# A nanobody at the surface of PqqD

Let's begin with a tyrosine. It sits in a loop of our target, and our starting nanobody reaches it with all three of its binding loops. The target is PqqD from Acidianus, a peptide chaperone in pyrroloquinoline quinone biosynthesis.

Here is the target: MSFFNIKNKVKLRKEKNGTVLFDIENEKVYVLNSTAEEIINKIKEGKSLEEIIKELKEEYQDPENKIEDDVRKFIDNLREAGILVDSK

And here is the starting nanobody: QVQLQESGGGLVQAGGSLRLSCAASGSDSYIYRMGWYRQAPGKQRELVAVIVRGRPNYADSVKGRFTISRDNAKNTVYLQMDSLRPEDTAVYYCNAEVFGSVVGGYWGQGTQVTVSS

Backbone model:
Amino acid sequence: MSFFNIKNKVKLRKEKNGTVLFDIENEKVYVLNSTAEEIINKIKEGKSLEEIIKELKEEYQDPENKIEDDVRKFIDNLREAGILVDSK
Amino acid sequence: QVQLQESGGGLVQAGGSLRLSCAASGSDSYIYRMGWYRQAPGKQRELVAVIVRGRPNYADSVKGRFTISRDNAKNTVYLQMDSLRPEDTAVYYCNAEVFGSVVGGYWGQGTQVTVSS
């Protein structure tokens, strides 16, 4: 099971067009769409990568089975940017 | 890169019907949200209809007259427009958003709908 933490200096603010993620330490701003926000919220709830993928596949019709790869790519991007770190 | 191709616009008399189509291509990512916006001359672009997880939402001005639907296997969204009125005259734009993105959605070039009295 894979767990992640959000770096403490990262702040989130809900806006009209999405959720804005502020990485204060690196002075970077990201605009997350609603599914990216869903992934981040599940991470904040302490869910594993496997639990996150399972829940999202139950919520969305995914006939081409694309959601797992999309979630992994998003998480990997945030890990490479230093926004997420592995835990335990 | 998602590319959106709209079709089905045209000239129609008031009370008539049109069906718009929008096909999405060019992405391996899941397109979780598709929708239609419109812009009349001199006005701001406004939401017409959106579909997420098979659930439609409509602007008040089109409820009961317009129906949005989606074929997930084809990544194609449709807008059935019935009981058309002159105030429905606008350029209609297709919009799509992909799963797990840090930057917002994609837009088509637009298709003109003109409703004559």
């Amino acid at each position: 099971m894979s767990f992640f933490n959000i770096k403490n200096k990262v702040k989130l603010r809900k806006e009209k067009n999405g959720t804005v993620l502020f990485d204060i330490e690196n002075e970077k701003v990201y605009v997350l769409n609603s599914t990216a926000e869903e992934i981040i919220n599940k991470i904040k709830e302490g869910k594993s990568l496997e639990e996150i993928i399972k829940e999202l596949k139950e919520e969305y019709q995914d006939p081409e089975n694309k959601i797992e790869d999309d979630v992994r790519k998003f998480i990997d991007n945030l890990r490479e940017a230093g926004i997420l770190v592995d835990s335990k | 890169q998602v590319q959106l191709q709209e079709s089905g616009g045209g000239l129609v008399q008031a009370g008539g019907s049109l069906r718009l189509s929008c096909a999405a291509s060019g992405s391996d990512s899941y397109i979780y949200r598709m929708g239609w916006y419109r812009q009349a001359p001199g006005k701001q672009r406004e939401l017409v209809a959106v579909i997420v997880r098979g659930r439609p939402n409509y602007a008040d001005s089109v409820k009961g007259r317009f129906t949005i639907s989606r074929d997930n296997a084809k990544n194609t969204v449709y807008l059935q427009m019935d009981s058309l009125r002159p105030e429905d005259t606008a350029v209609y734009y297709c919009n799509a958003e992909v799963f797990g993105s840090v930057v917002g959605g994609y837009w088509g070039q637009g298709t003109q709908v003109t409703v004559s009295s």

Every structure and every verdict on binding comes from a modelled interface, and none is measured. Residues are numbered sequentially along each chain, with no antibody numbering scheme.

Our tyrosine is target Tyr60. Around it gather binder Tyr30 and Tyr32 from CDR1, Arg53 from CDR2 and Phe99 from CDR3. Further along, CDR3 pairs its backbone with target Val31 and Asn33. We compare each candidate with the best design so far, which we call the baseline.

## The CDR1 aromatics

Bearing the Y30F and Y32D swaps, the binder is predicted to bind less strongly. In the baseline, binder Tyr30 hydrogen-bonds to the backbone of target Gln61, while binder Tyr32 bonds to target Ser34 and rests against Thr35 and Tyr60. The candidate gives up a hydroxyl at one position and trades a ring for a charge at the other. It has no reliable modelled placement, so we can't apportion the loss.

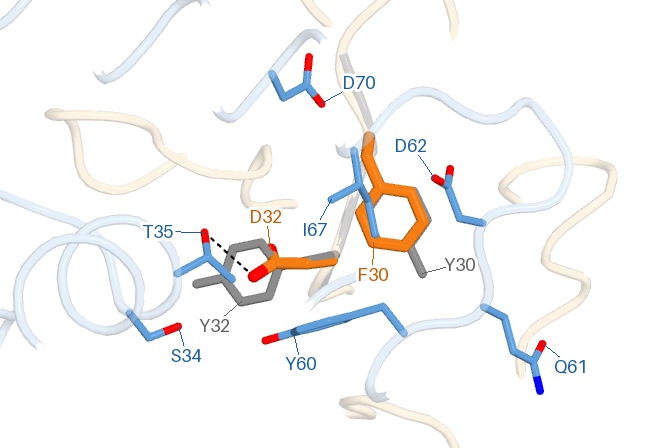
Y30F and Y32D, with old side chains in gray, new ones in orange and target residues, including Ser34, Tyr60 and Gln61, in blue. Here and below, any dashes link polar atoms that lie close in one sampled model; a bond that most other predictions lack is treated as absent in the text.

With Y30R and Y32I, affinity for the target is expected to decrease. Both rings that lay against target Tyr60 are gone, replaced by a flexible cation and a branched hydrocarbon. Losing that flat surface is a plausible cause, though the new contacts are again uncertain.

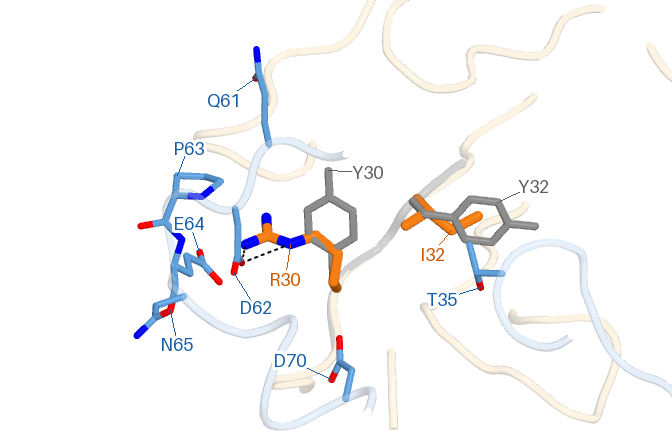
Y30R and Y32I, shown with target residues including Thr35, Gln61, Asp62 and Asp70.

## CDR3 and its CDR1 neighbours

The V102M variant's predicted affinity rises above the baseline's. Binder Val102, in CDR3, touches a hydrophobic patch made of the target's own Tyr30, Leu32 and Phe74. Methionine keeps these contacts and extends to target Leu78. The backbone hydrogen bonds from binder positions 102 and 103 to target Val31 disappear, so the longer reach seems to outweigh them. We carry Met102 forward.

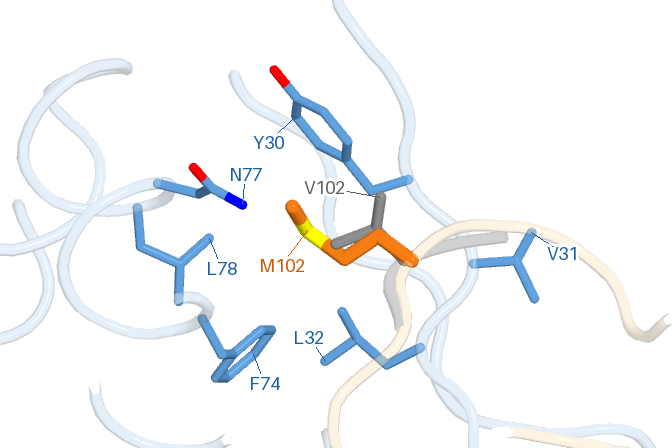
V102M beside target Tyr30, Val31, Leu32, Phe74 and Leu78.

The model suggests that Y30F, on its own, leaves affinity lower than before. Binder Phe30 still meets target Tyr60 and Ile67, and its backbone still bonds to Asp70. But the hydrogen bond to Gln61 goes, along with the packing against Gln61 and Asp62. In this setting, the hydroxyl may help hold the ring against the target loop.

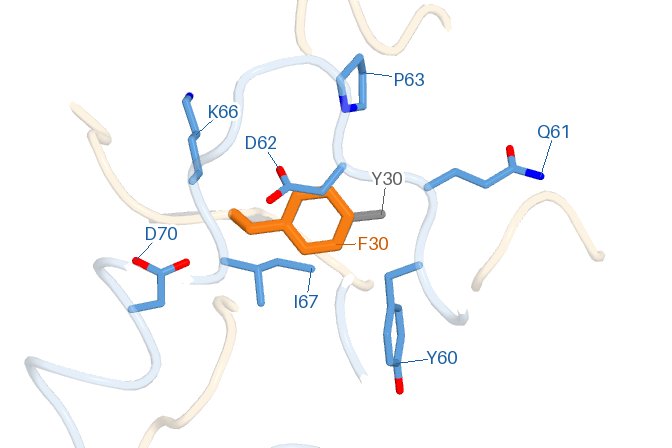
Y30F among target Tyr60, Gln61, Asp62, Ile67 and Asp70.

For the G100V variant, we'd expect binding to be far weaker than the baseline's. Binder Gly100 brings the CDR3 backbone close enough to hydrogen-bond with target Thr35. The valine candidate can't be placed with confidence, but a side chain that branches right beside the backbone may simply be too wide here.

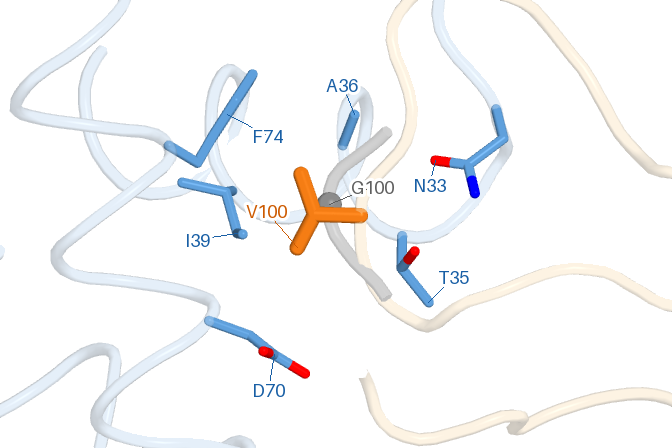
G100V with target Asn33, Thr35, Ala36, Ile39 and Phe74.

Carrying F99Y, the binder is predicted to hold the target much less strongly. Binder Phe99 occupies a largely hydrophobic pocket lined by target Thr35, Leu56, Tyr60, Ile67, Asp70 and Val71. Tyrosine adds only a hydroxyl, but a buried hydroxyl needs both room and a partner. It may lack them here, although we have no trustworthy pose to check.

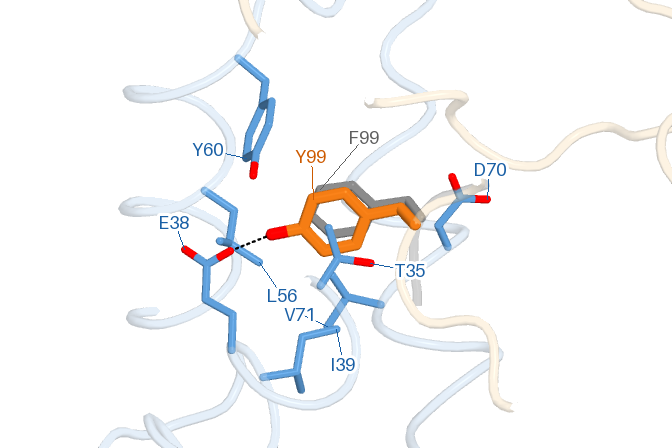
F99Y with target Thr35, Ile39, Leu56, Tyr60 and Val71.

With G100A, predicted affinity for the target increases. Alanine preserves the backbone bond to target Thr35 and adds a contact with Phe74. Compare that with valine: there appears to be space for a methyl group and little more. Alanine may also steady the loop. Ala100 joins Met102 in the baseline.

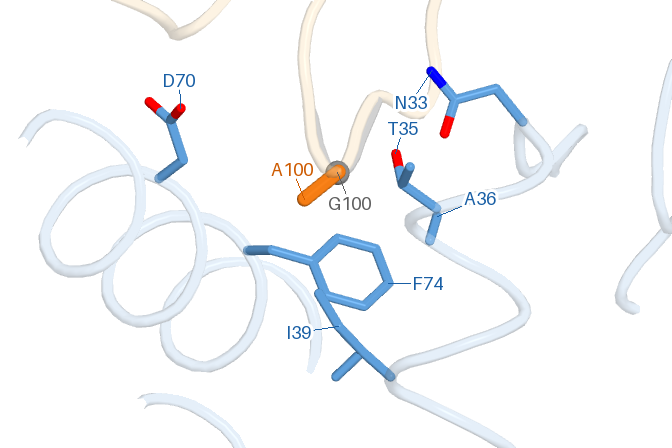
G100A with target Thr35, Ala36, Ile39 and Phe74.

## Around the target's Tyr60 loop

The S29A variant's computed affinity sinks below the baseline's. Binder Ser29, in CDR1, hydrogen-bonds to target Asp70, whereas alanine only grazes Asp70 and Lys66. Binder Met102 also loses touch with target Leu32. New links appear, from binder Asp28 to target Lys66 and from binder Arg53 to target Glu59, but apparently they don't make up the difference.

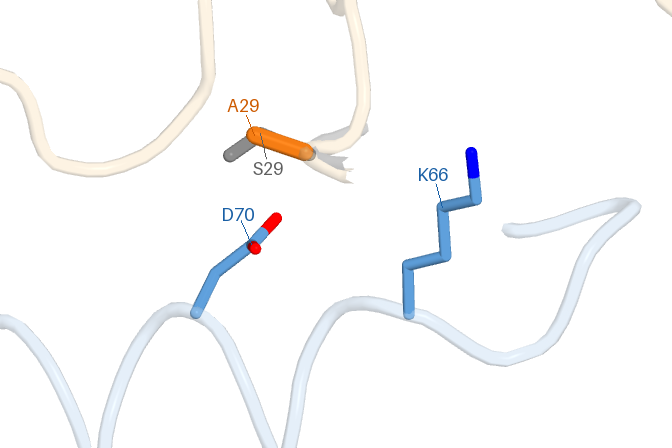
S29A next to target Lys66 and Asp70.

The model suggests that Y30F together with R53K leaves affinity higher than before. In CDR2, Lys53 keeps arginine's contact with target Tyr60 and makes a salt bridge to Glu59. Binder Phe30 gives up the hydrogen bond to target Gln61, yet this time stays against Gln61 and Asp62. It's tempting to credit the salt bridge, since Y30F alone fared worse. But the baseline has since gained Ala100, and we haven't seen R53K alone. We carry both swaps forward as a pair.

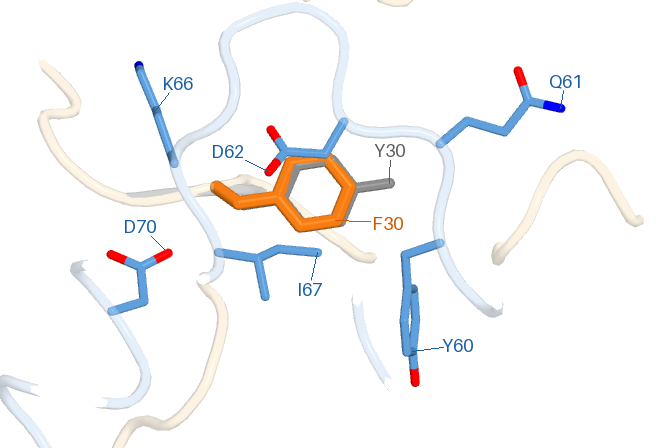
The Y30F swap with target Tyr60, Gln61, Asp62, Ile67 and Asp70.

For the candidate with S29T and Y32G, we'd expect much weaker binding than the baseline's. Binder Thr29 touches target Asp70 without serine's hydrogen bond. Binder Gly32 loses the bond to target Ser34 and scarcely reaches Thr35 or Tyr60. Either loss could matter, and gains elsewhere, including a salt bridge from binder Lys53 to target Glu38, don't rescue the candidate.

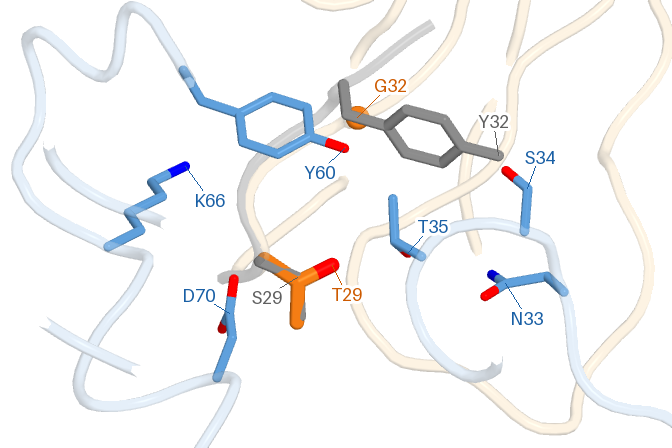
Y32G and S29T with target Ser34, Thr35, Tyr60 and Asp70.

## The flanks of CDR3 and CDR1

Bearing V98A, the binder is predicted to bind with about the same strength. This CDR3 residue meets target Asn33 through a backbone hydrogen bond, which alanine also makes. The side chain seems to matter little, and the baseline keeps Val98.

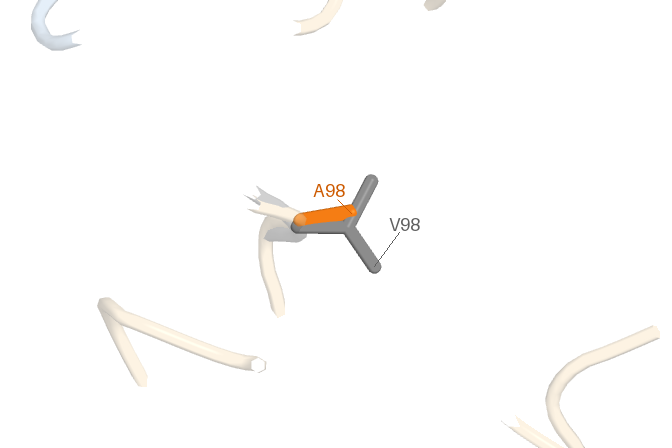
V98A, with no target residue close enough to be drawn.

With S27V and Y32V, affinity is expected to fall sharply. The baseline has a hydrogen bond from the backbone of binder Ser27 to target Lys66, which Val27 hardly contacts. Binder Val32 still touches target Thr35 and Tyr60, but has no hydroxyl to offer Ser34. Binder Asn72, in the framework, also parts from target Pro63. Hydrophobic contact alone seems a poor replacement, though we can't separate the two swaps.

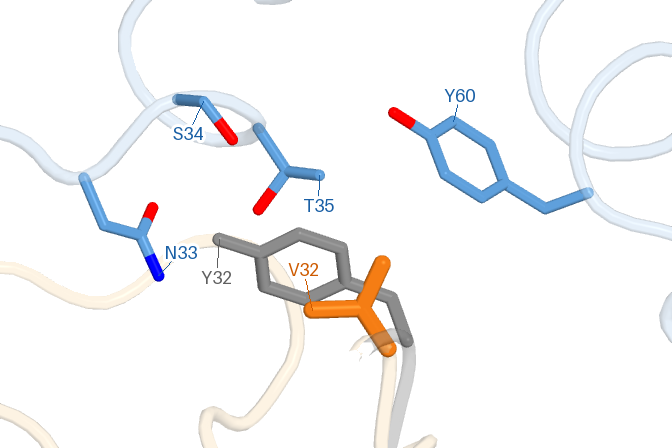
The Y32V swap with target Asn33, Ser34, Thr35 and Tyr60.

The G104P variant's modelled affinity stays roughly level with the baseline's. Neither glycine nor proline makes lasting contact with the target from this part of CDR3, which may be why such a change in backbone freedom is tolerated. We keep Gly104.

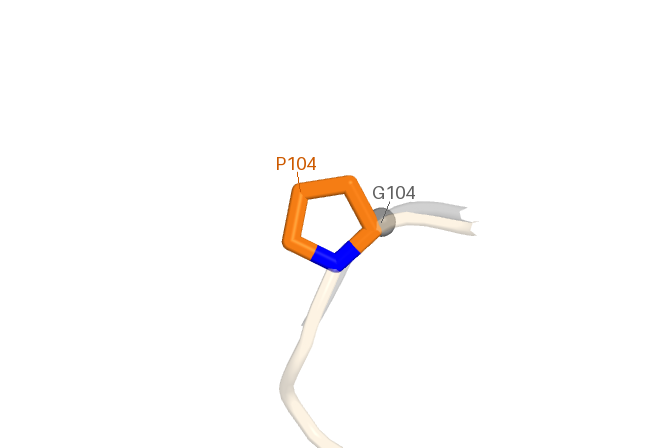
G104P, with no target residue near enough to be shown.

## The core of the interface

The model suggests that A100R leaves affinity far lower than before. Arginine forms salt bridges with target Asp69 and Asp70, which sounds attractive, but it also lies near the positive charge of Lys73. Alanine's contacts with target Thr35 and Phe74 vanish, as do the backbone bonds from binder Val98 and Ser101 to target Asn33. Binder Met102 picks up a bond to Asn33 instead, suggesting that the bulky side chain shifts CDR3 out of register.

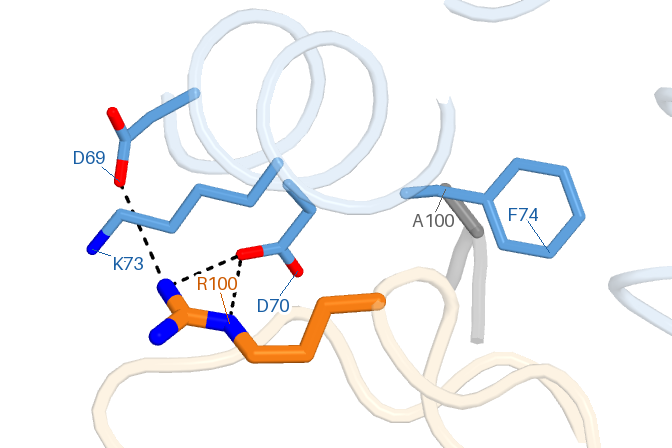
A100R with target Asp69, Asp70, Lys73 and Phe74, the old binder laid onto the new pose.

For the F30P variant, we'd expect binding to be far weaker than the baseline's. Binder Phe30 lies against target Tyr60, Gln61, Asp62 and Ile67, with its backbone bonded to Asp70. Proline has neither an aromatic ring nor a backbone NH, so it could disrupt both roles. No dependable pose emerges to confirm that.

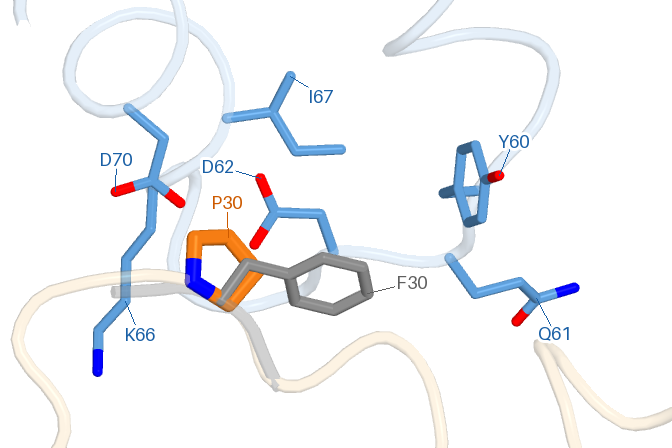
F30P laid onto the earlier design's pose, with target Tyr60, Gln61, Asp62, Ile67 and Asp70.

Carrying F30Y and A100G, the binder is predicted to bind much less strongly. Both swaps restore starting residues. Binder Tyr30 regains its bond to target Gln61 but loses Asp62, binder Gly100 gives up target Phe74, and binder Asn72 leaves target Pro63. This fits the earlier benefit of alanine, although the tyrosine may share in the loss.

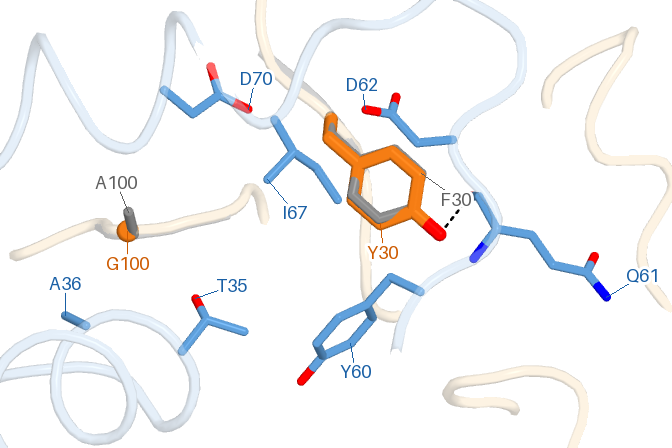
F30Y and A100G with target Thr35, Tyr60, Gln61, Asp62 and Ile67.

With F30L and Y32G, predicted affinity drops steeply. Binder Leu30 retains target Ile67 and the backbone bond to Asp70, but no longer covers Tyr60, Gln61 or Asp62. Binder Gly32 loses the bond to target Ser34 and most of its hold on Thr35 and Tyr60. Despite new contacts elsewhere, stripping both rings from around Tyr60 looks costly.

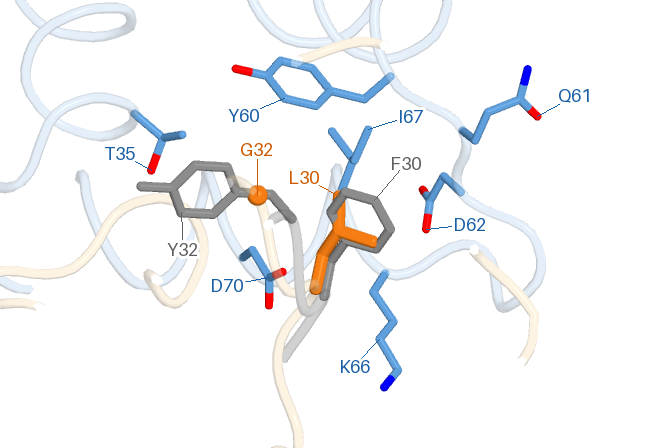
F30L and Y32G with target Thr35, Tyr60, Gln61, Asp62 and Ile67.

The computed affinity of the S29N and Y32I variant sinks far below the baseline's. Binder Asn29 still hydrogen-bonds to target Asp70, and binder Ile32 still meets target Thr35 and Tyr60. But the Ser34 bond is gone, and binder Ser27, Phe30 and Asn72 lose contacts with target Lys66, Asp62 and Pro63, respectively. Together, the swaps may unsettle the seating of CDR1.

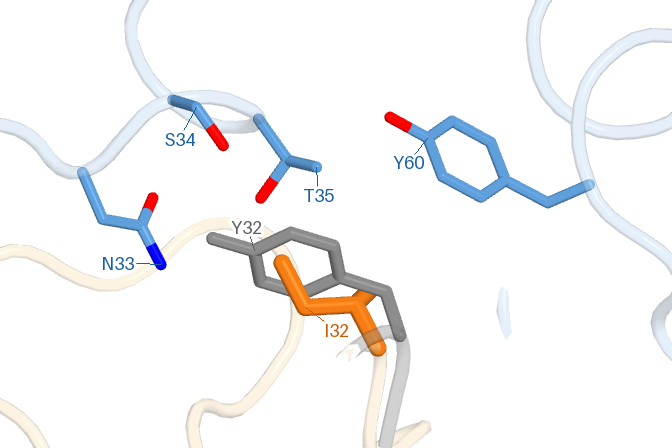
The Y32I swap with target Asn33, Ser34, Thr35 and Tyr60.

## The whole interface

The best design carries Y30F, R53K, G100A and V102M. It is predicted to bind far better than the starting nanobody, and its interface is modelled with moderate confidence.

Here is its sequence: QVQLQESGGGLVQAGGSLRLSCAASGSDSFIYRMGWYRQAPGKQRELVAVIVKGRPNYADSVKGRFTISRDNAKNTVYLQMDSLRPEDTAVYYCNAEVFASMVGGYWGQGTQVTVSS

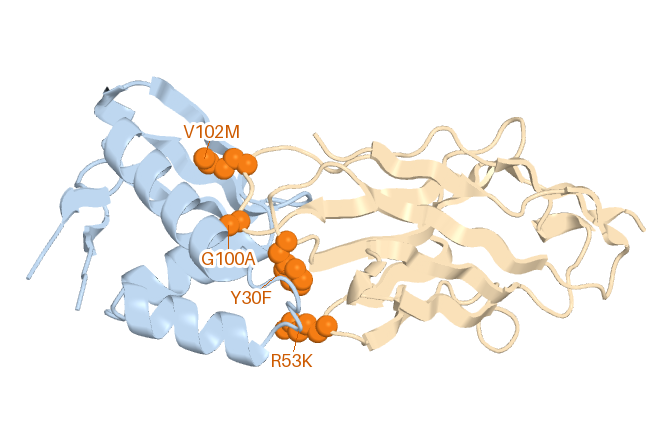
The final complex, with the target in pale blue, the binder in pale orange and side chains that differ from the start as orange spheres.

So what does this target want? In CDR3, the predictions favor hydrophobic side chains of well-matched size: Phe99 in the pocket beside target Tyr60, Ala100 against target Phe74, and Met102 reaching to target Leu78. They disfavor tyrosine at binder position 99 and valine or arginine at 100, while alanine at 98 and proline at 104 make little difference.

In CDR1 and CDR2, they favor Ser29 for its bond to target Asp70, and an aromatic ring at binder position 30, with phenylalanine doing best in the company of Lys53 and its salt bridge to target Glu59. They also favor keeping binder Tyr32, which offers both a ring and a hydroxyl. Every candidate that replaces it fares worse, though each carries a second swap. On these predictions, we should keep the aromatic cover around target Tyr60 and avoid buying new salt bridges at the expense of CDR3's fit against target Asn33 and Thr35.